# Nanobody design against a bacterial peptidase C39-like domain-containing protein

Target sequence: MTKVLHEIPYFSQWETKELANDFLNRKITAKDDPKWMDSGADSPEEYEDWSWNICGMACLKMILVKKFGGNYRTVELAKKCESYGGYRQYENKIDGLFYHPFCRFLSSEFKIKTKVYRFFLTLEGIKREVKKERHFIVSVNPAIKCAKNTPKYKGGHLVLITGFDEEKRTLILHNPSGLYGESRKGF

Starting nanobody, numbered sequentially along the chain: QVQLQESGGGLVQPGGSLRLSCSASGSNFSILNLGWYRQALGKQRELVANIFKLGATGYIDSVKGRFTISRDNAKNMVYLQMNSLKPEDTAVYFCNAFDSRGRRRRRTPHYWGQGTQVTVSS

Predicted starting complex, target first:
Amino acid sequence: MTKVLHEIPYFSQWETKELANDFLNRKITAKDDPKWMDSGADSPEEYEDWSWNICGMACLKMILVKKFGGNYRTVELAKKCESYGGYRQYENKIDGLFYHPFCRFLSSEFKIKTKVYRFFLTLEGIKREVKKERHFIVSVNPAIKCAKNTPKYKGGHLVLITGFDEEKRTLILHNPSGLYGESRKGF
Amino acid sequence: QVQLQESGGGLVQPGGSLRLSCSASGSNFSILNLGWYRQALGKQRELVANIFKLGATGYIDSVKGRFTISRDNAKNMVYLQMNSLKPEDTAVYFCNAFDSRGRRRRRTPHYWGQGTQVTVSS
Repeated sequence: MTKVLHEIPYFSQWETKELANDFLNRKITAKDDPKWMDSGADSPEEYEDWSWNICGMACLKMILVKKFGGNYRTVELAKKCESYGGYRQYENKIDGLFYHPFCRFLSSEFKIKTKVYRFFLTLEGIKREVKKERHFIVSVNPAIKCAKNTPKYKGGHLVLITGFDEEKRTLILHNPSGLYGESRKGF
Repeated sequence: QVQLQESGGGLVQPGGSLRLSCSASGSNFSILNLGWYRQALGKQRELVANIFKLGATGYIDSVKGRFTISRDNAKNMVYLQMNSLKPEDTAVYFCNAFDSRGRRRRRTPHYWGQGTQVTVSS
């Protein structure tokens, strides 16, 4: 296979994806997102706290819509995942995503089987799983974002692998903090 | 400090219309994000619509296409035009304003009116 591409809908971690660069560049806050209530947050302040931390829930939303259709609210997903231990809130931060609680959340709520790879994942391993039409969420360096590079305090940013292109030597992905659905990372 | 005063509530038949108004006094109106919330008897207060300092608007799904929020910065007014009213729209409606400026995890001051009753009933 010289190119594989899954048709997976794009969803941003922010409800108004067109504002992502303004959020990332600190021109406005997520409290100014006119669609914050569509996330399932109870207030603009709660949305501000969650929206910076829910790249994993955005990736999950893309998978859920592809598999089952329907509508999923990212902050609502985050709160349910938190009840499994996937996130933990502190006075000053939200920690997460914790992968084993996330797997239990997916299994219990959506009957989705998952496997966590921490140390032994190769590029060929990724291509093999993508060829099998398995969804792959990957932790990456925040500097690969479409916008101005702004590192997150928690490290690692989650993206959804949607395919690969051997001729161009790229992985194809959805970046939840980007403006558009398709991004590429060289290999 | 911002003070908000609602008007325009009342009793209306299903399918009818009302226009709520909220006047603001005190500080700089143009930098505020504004909204309408409602609270039905025995329920928690919920957002209905908001309009942001740069003019963008948002609505909950149950009112999209029926309600329109607008603002007039020259008059320090925010409005909620409510059309095709249903019995489930019955609630006390509250005007809200907040200043989004400031850092994450800092207190965001919210200002509230006293509320105006909207009753949709035959």

All structures and binding effects here come from computed models of the complex, and none has been measured.

## Step 1: N33D

The CDR1 replacement N33D is predicted to weaken binding severely. Binder N33 hydrogen-bonds to target D32, whereas the aspartate variant yields no reliable model of the complex. Aspartate keeps the shape of asparagine but gives up its hydrogen-bond donor and adds a negative charge, so repulsion from target D32 is a likely cause. The starting design remains the baseline.

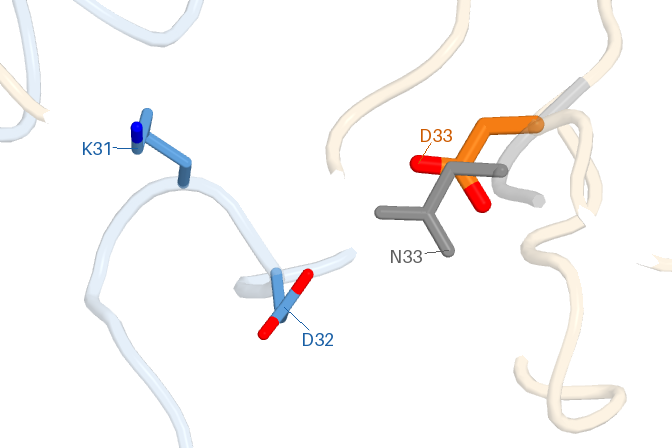
N33D near target K31 and D32, with the old side chain in gray, the new one in orange and target residues in blue. Each close-up shows one of several predicted models, with close polar atoms joined by dashes; the text follows the consensus of the predictions, so the two can differ.

## Step 2: R105T

In CDR3, R105T is predicted to leave binding about the same. The arginine hydrogen-bonds to the backbone of target E91 and N92 and rests against N92 and K93. The much shorter threonine makes no lasting contact, which suggests that these interactions contribute little. The baseline keeps R105.

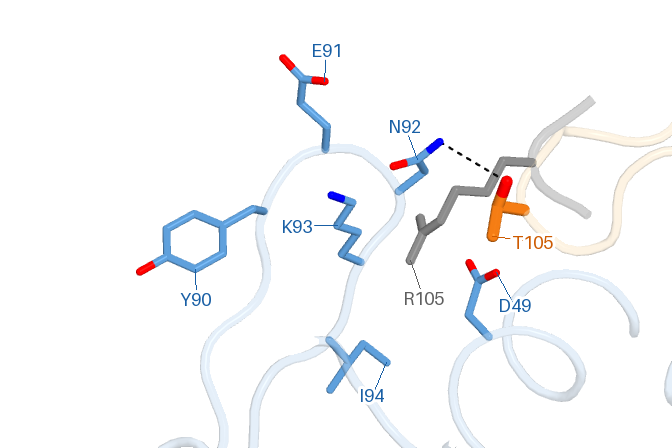
R105T with target D49 and residues Y90 through I94.

## Step 3: R104I

R104I, at the neighboring CDR3 position, is predicted to be tolerated, with no real gain. Binder R104 lies against target E48, but isoleucine does not consistently reach the target, and binder R105 also loses its packing against target N92 and K93. This arginine-rich stretch appears to supply few essential contacts. The replacement is not kept.

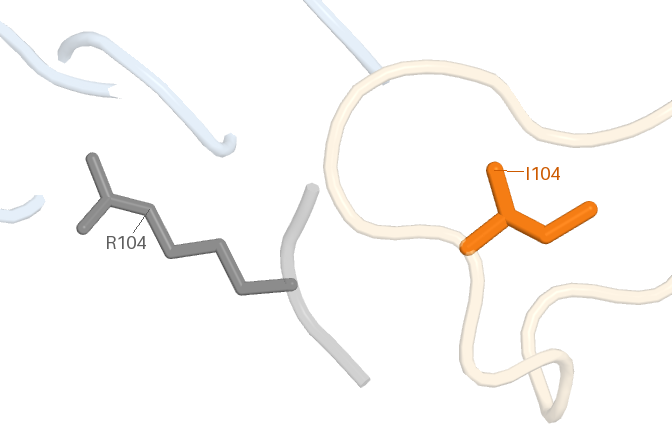
R104I, with the old binder overlaid on the new pose and no target residue close enough to draw.

## Step 4: N33H

With N33H, the nanobody is a poorer predicted binder. Asparagine's hydrogen bond to target D32 gives way to a complex whose arrangement is uncertain. Histidine can donate a hydrogen bond, but its larger ring may be unable to place the donor where the amide does. N33 stays.

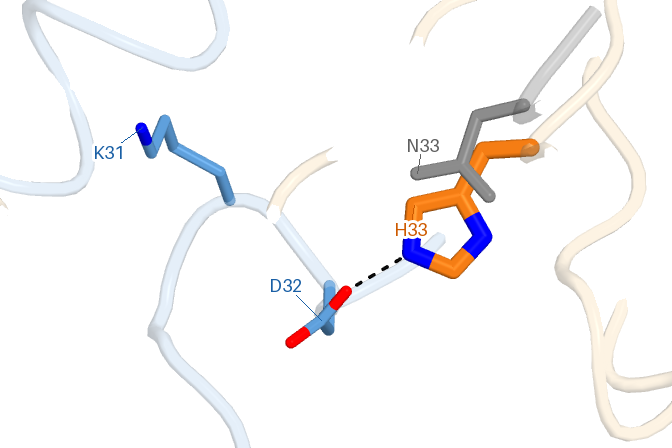
N33H beside target K31 and D32.

## Step 5: F52L

F52L in CDR2 is predicted to improve binding. Phenylalanine sits against target D32, D33, P34 and W36, and leucine retains all of these except W36. Elsewhere, the backbone of binder G102 gains a hydrogen bond to target K31, while binder R105 loses contact with target K93. The smaller side chain may let the binding loops settle more comfortably around this partly acidic patch. F52L enters the baseline.

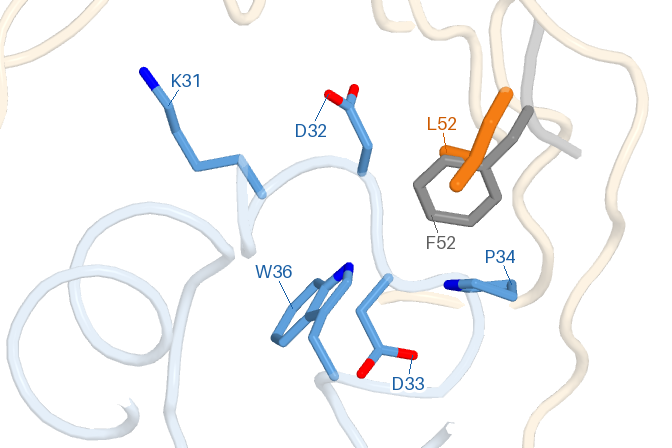
F52L with target K31, D32, D33, P34 and W36.

## Step 6: A56Y

A56Y, also in CDR2, is predicted to strengthen binding. Alanine touches only P34, in a target loop, while tyrosine keeps that contact and extends to L19 in a target helix. Covering more of this nonpolar surface probably accounts for the gain. The baseline becomes F52L/A56Y.

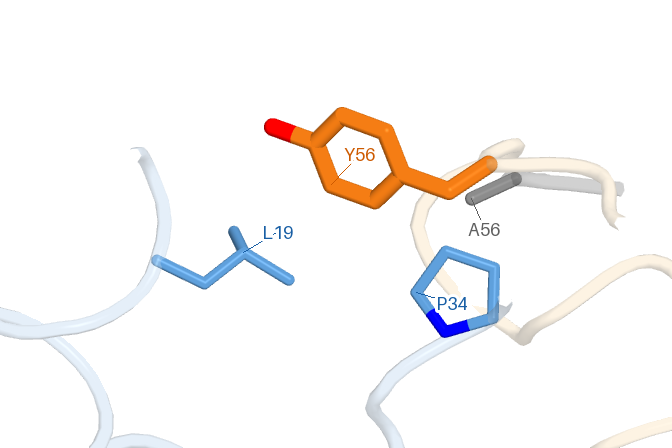
A56Y next to target L19 and P34.

## Step 7: S100A

The CDR3 replacement S100A is predicted to be highly damaging. Binder S100 hydrogen-bonds to target D32 through its hydroxyl, and it engages target K31 through both packing and a backbone hydrogen bond. With alanine, no dependable binding arrangement emerges. The missing hydroxyl may matter in this particular baseline, although the uncertain model cannot establish that. Serine is retained.

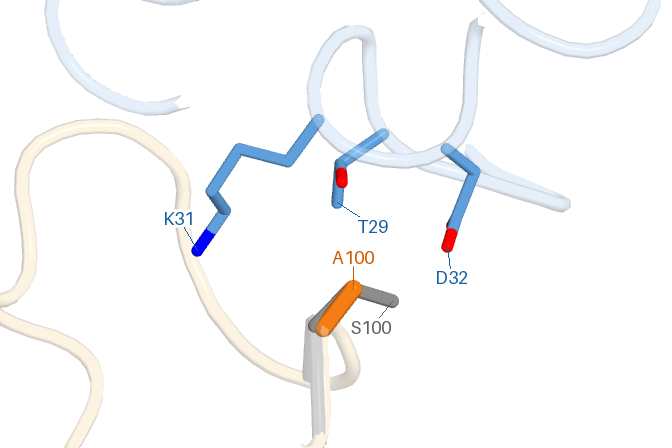
S100A with target T29, K31 and D32.

## Step 8: N33S

N33S is predicted to impair binding. Where asparagine hydrogen-bonds to target D32, serine only grazes it, and binder S100 no longer rests against target K31. Serine is probably too short to take over the bond. Together with the aspartate and histidine results, this suggests that position 33 needs a neutral donor with the reach and shape of asparagine. The baseline is unchanged.

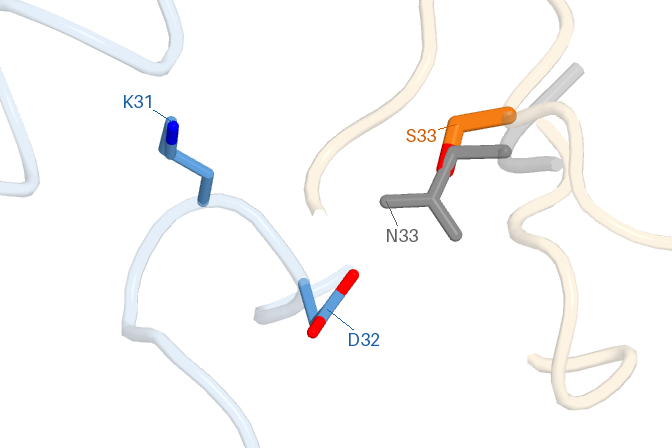
N33S near target K31 and D32.

## Step 9: R105E

Reversing a CDR3 charge with R105E is predicted to weaken binding. In the current baseline, R105 forms a salt bridge with target D49, touches N92 and hydrogen-bonds to the backbone of Y90 and E91. Glutamate keeps only the N92 contact. Since threonine was tolerated earlier, the penalty plausibly comes from bringing a negative charge toward target D49 and E91, more than from losing arginine. R105E is dropped.

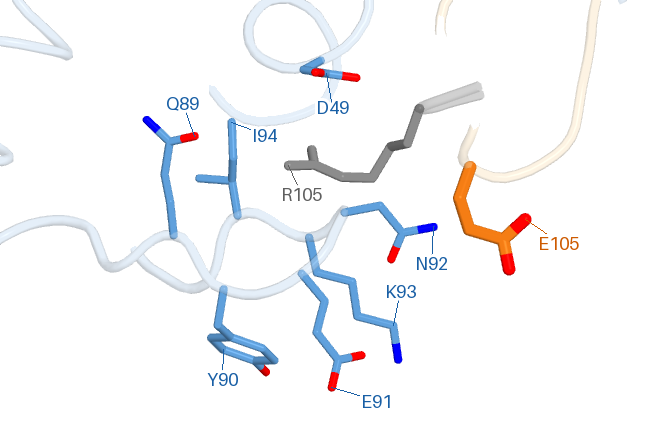
R105E with target D49 and residues Q89 through I94.

## Step 10: K53F

K53F in CDR2 gives a far poorer predicted binder. The lysine forms a salt bridge with target D32, and the phenylalanine variant cannot be placed on the target with any certainty. An aromatic ring offers the carboxylate neither a positive charge nor a conventional hydrogen-bond donor. Loss of this pairing is the likely cause, though the ring's bulk may contribute. K53 stays.

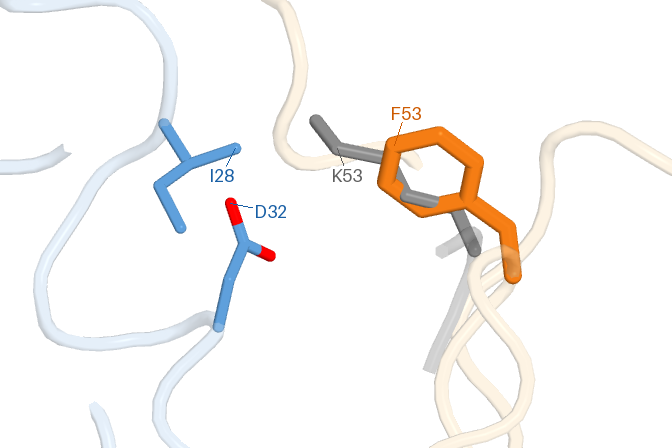
K53F beside target I28 and D32.

## Step 11: L52N

L52N is predicted to be advantageous. Leucine's packing against target D32, D33 and P34 is exchanged for a hydrogen bond from asparagine to the D32 backbone. Other CDR2 residues gain contacts as well: binder N50 meets target P34, L54 meets target I28, and Y56 reaches target T16. A compact polar side chain seems to satisfy the target backbone while letting the rest of the loop lie closer. The baseline now carries F52N/A56Y relative to the start.

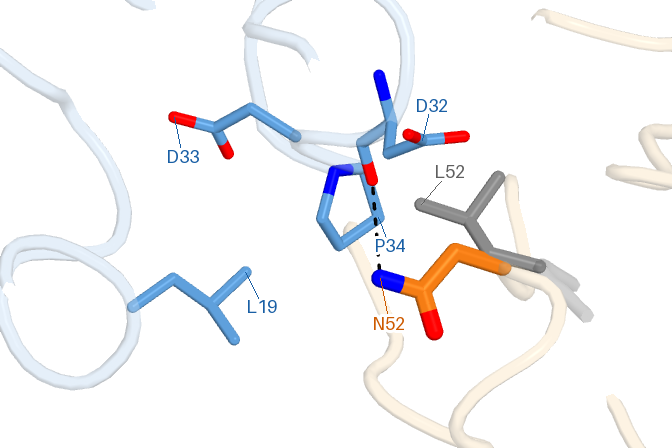
L52N with target L19, D32, D33 and P34.

## Step 12: R105L

R105L is predicted to have little effect on binding. Arginine's packing and salt bridge with target D49 disappear, and leucine finds no stable partner. Binder framework residue D61 also ceases to sit near the like-charged target D38, which could offset part of the loss. As with threonine, a neutral side chain appears sufficient at position 105. The baseline is left as it is.

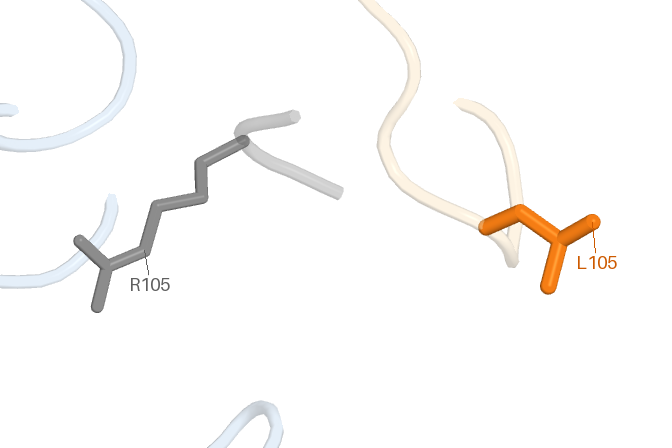
R105L, with the old binder superimposed on the new pose and no target residue near enough to show.

## Step 13: N52Y

N52Y is predicted to impair binding greatly. Asparagine bonds to the backbone of target D32, while tyrosine leaves the model without a trustworthy binding orientation. The ring probably crowds a site where the move from phenylalanine to leucine to asparagine has been favorable. Phenylalanine did fit in the starting design, so tyrosine's extra hydroxyl or the now larger binder residue 56 may add to the difficulty. N52 is kept.

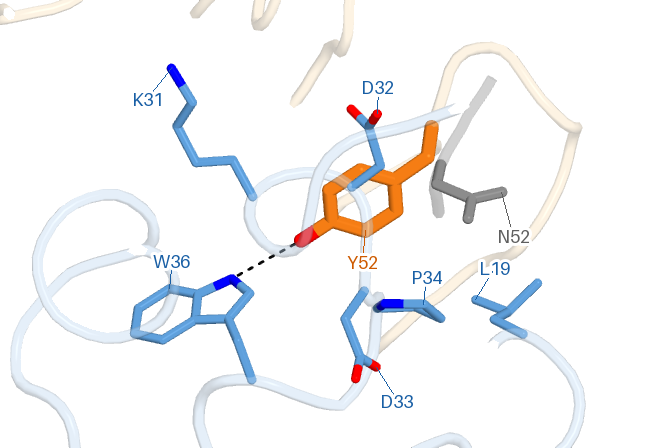
N52Y with target L19, K31, D32, D33, P34 and W36.

## Step 14: S100G

For S100G, predicted binding is essentially unchanged. Serine's contacts with target K31 and D32 are replaced by a hydrogen bond from the glycine backbone to target T29. Binder N52 gains contact with target P34, and binder D61 is no longer close to target D38. These small rearrangements may compensate for the lost hydroxyl. S100 remains in the baseline.

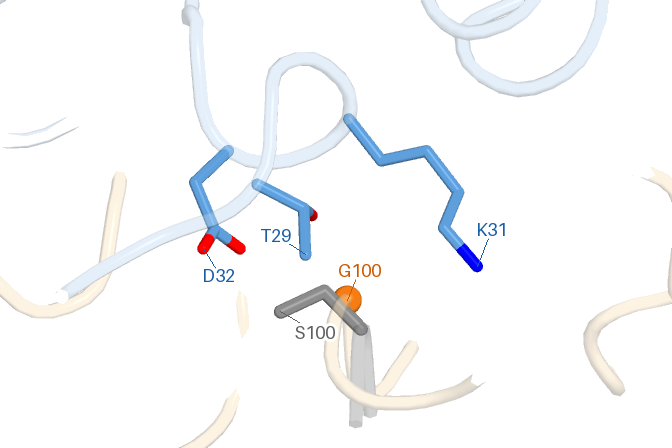
S100G near target T29, K31 and D32.

## Step 15: Y56L

Y56L is predicted to be tolerated, neither helping nor hurting appreciably. Tyrosine covers target T16, L19 and P34, and leucine covers the latter two. The advantage over alanine therefore seems to come from a nonpolar side chain long enough to reach L19, with little need for an aromatic ring or the T16 contact. The baseline retains Y56.

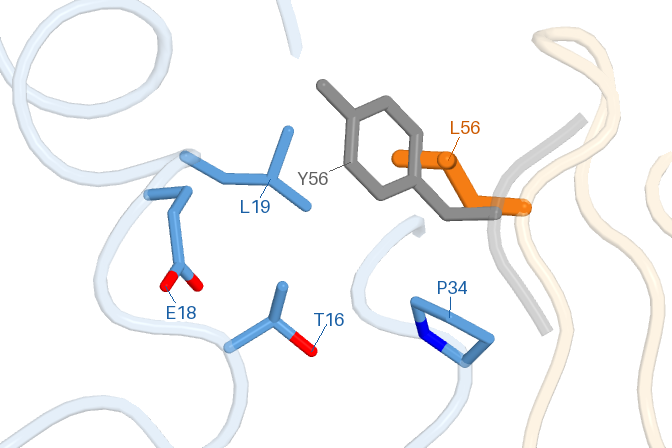
Y56L with target T16, E18, L19 and P34.

## Step 16: S100A

Applied to the baseline containing N52, S100A is predicted to leave binding roughly as it is. Alanine loses serine's hydrogen bond to target D32 but still rests against K31, and its backbone hydrogen bond shifts from target K31 to T29. The same replacement was highly damaging in step 7, when the binder differed only in having L52. Perhaps the hold of N52 on the D32 backbone makes the serine dispensable, though the contacts do not prove this. The replacement is not adopted.

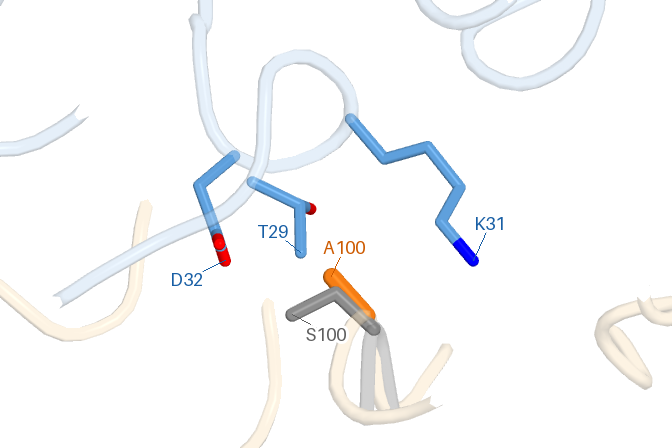
S100A beside target T29, K31 and D32.

## The resulting design and what the target favors

The best design is F52N/A56Y, a much better predicted binder than the starting nanobody, with a confidently modelled interface.

Final sequence: QVQLQESGGGLVQPGGSLRLSCSASGSNFSILNLGWYRQALGKQRELVANINKLGYTGYIDSVKGRFTISRDNAKNMVYLQMNSLKPEDTAVYFCNAFDSRGRRRRRTPHYWGQGTQVTVSS

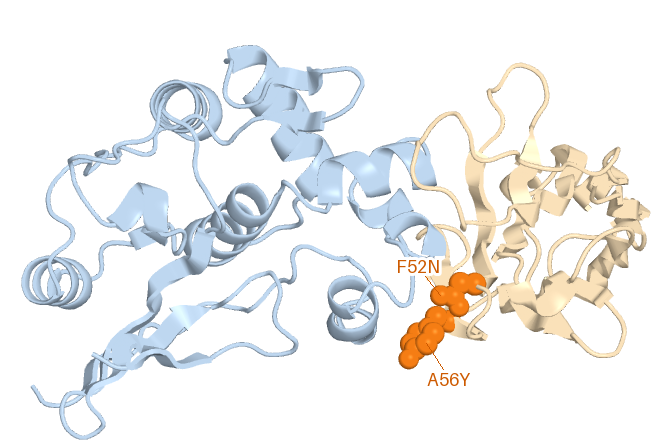
The whole final complex, with the target in pale blue, the binder in pale orange and the side chains that differ from the start as orange spheres.

The predictions favor a compact set of polar partners around target D32. Binder N33 hydrogen-bonds to it, K53 supplies a salt bridge, and N52 engages its backbone. Asparagine is the preferred residue among those tried at both 33 and 52. Binder S100 also bonds to D32, but glycine or alanine can stand in once N52 is present.

Next to this polar center, the models favor a sizeable hydrophobic side chain at binder position 56, either tyrosine or leucine, spanning target L19 and P34. Further modelled support comes from binder L47 on target W36 and M37, N50 on P34, L54 on I28, and F98, T108 and H110 around target K31, P44 and E45. These binder positions were not varied, so their individual importance is unknown.

Binder positions 104 and 105 accept the neutral residues tried, without benefit. The predictions argue against a negative charge at 33 or 105, histidine or serine at 33, an aromatic ring at 52, and trading the lysine at 53 for phenylalanine.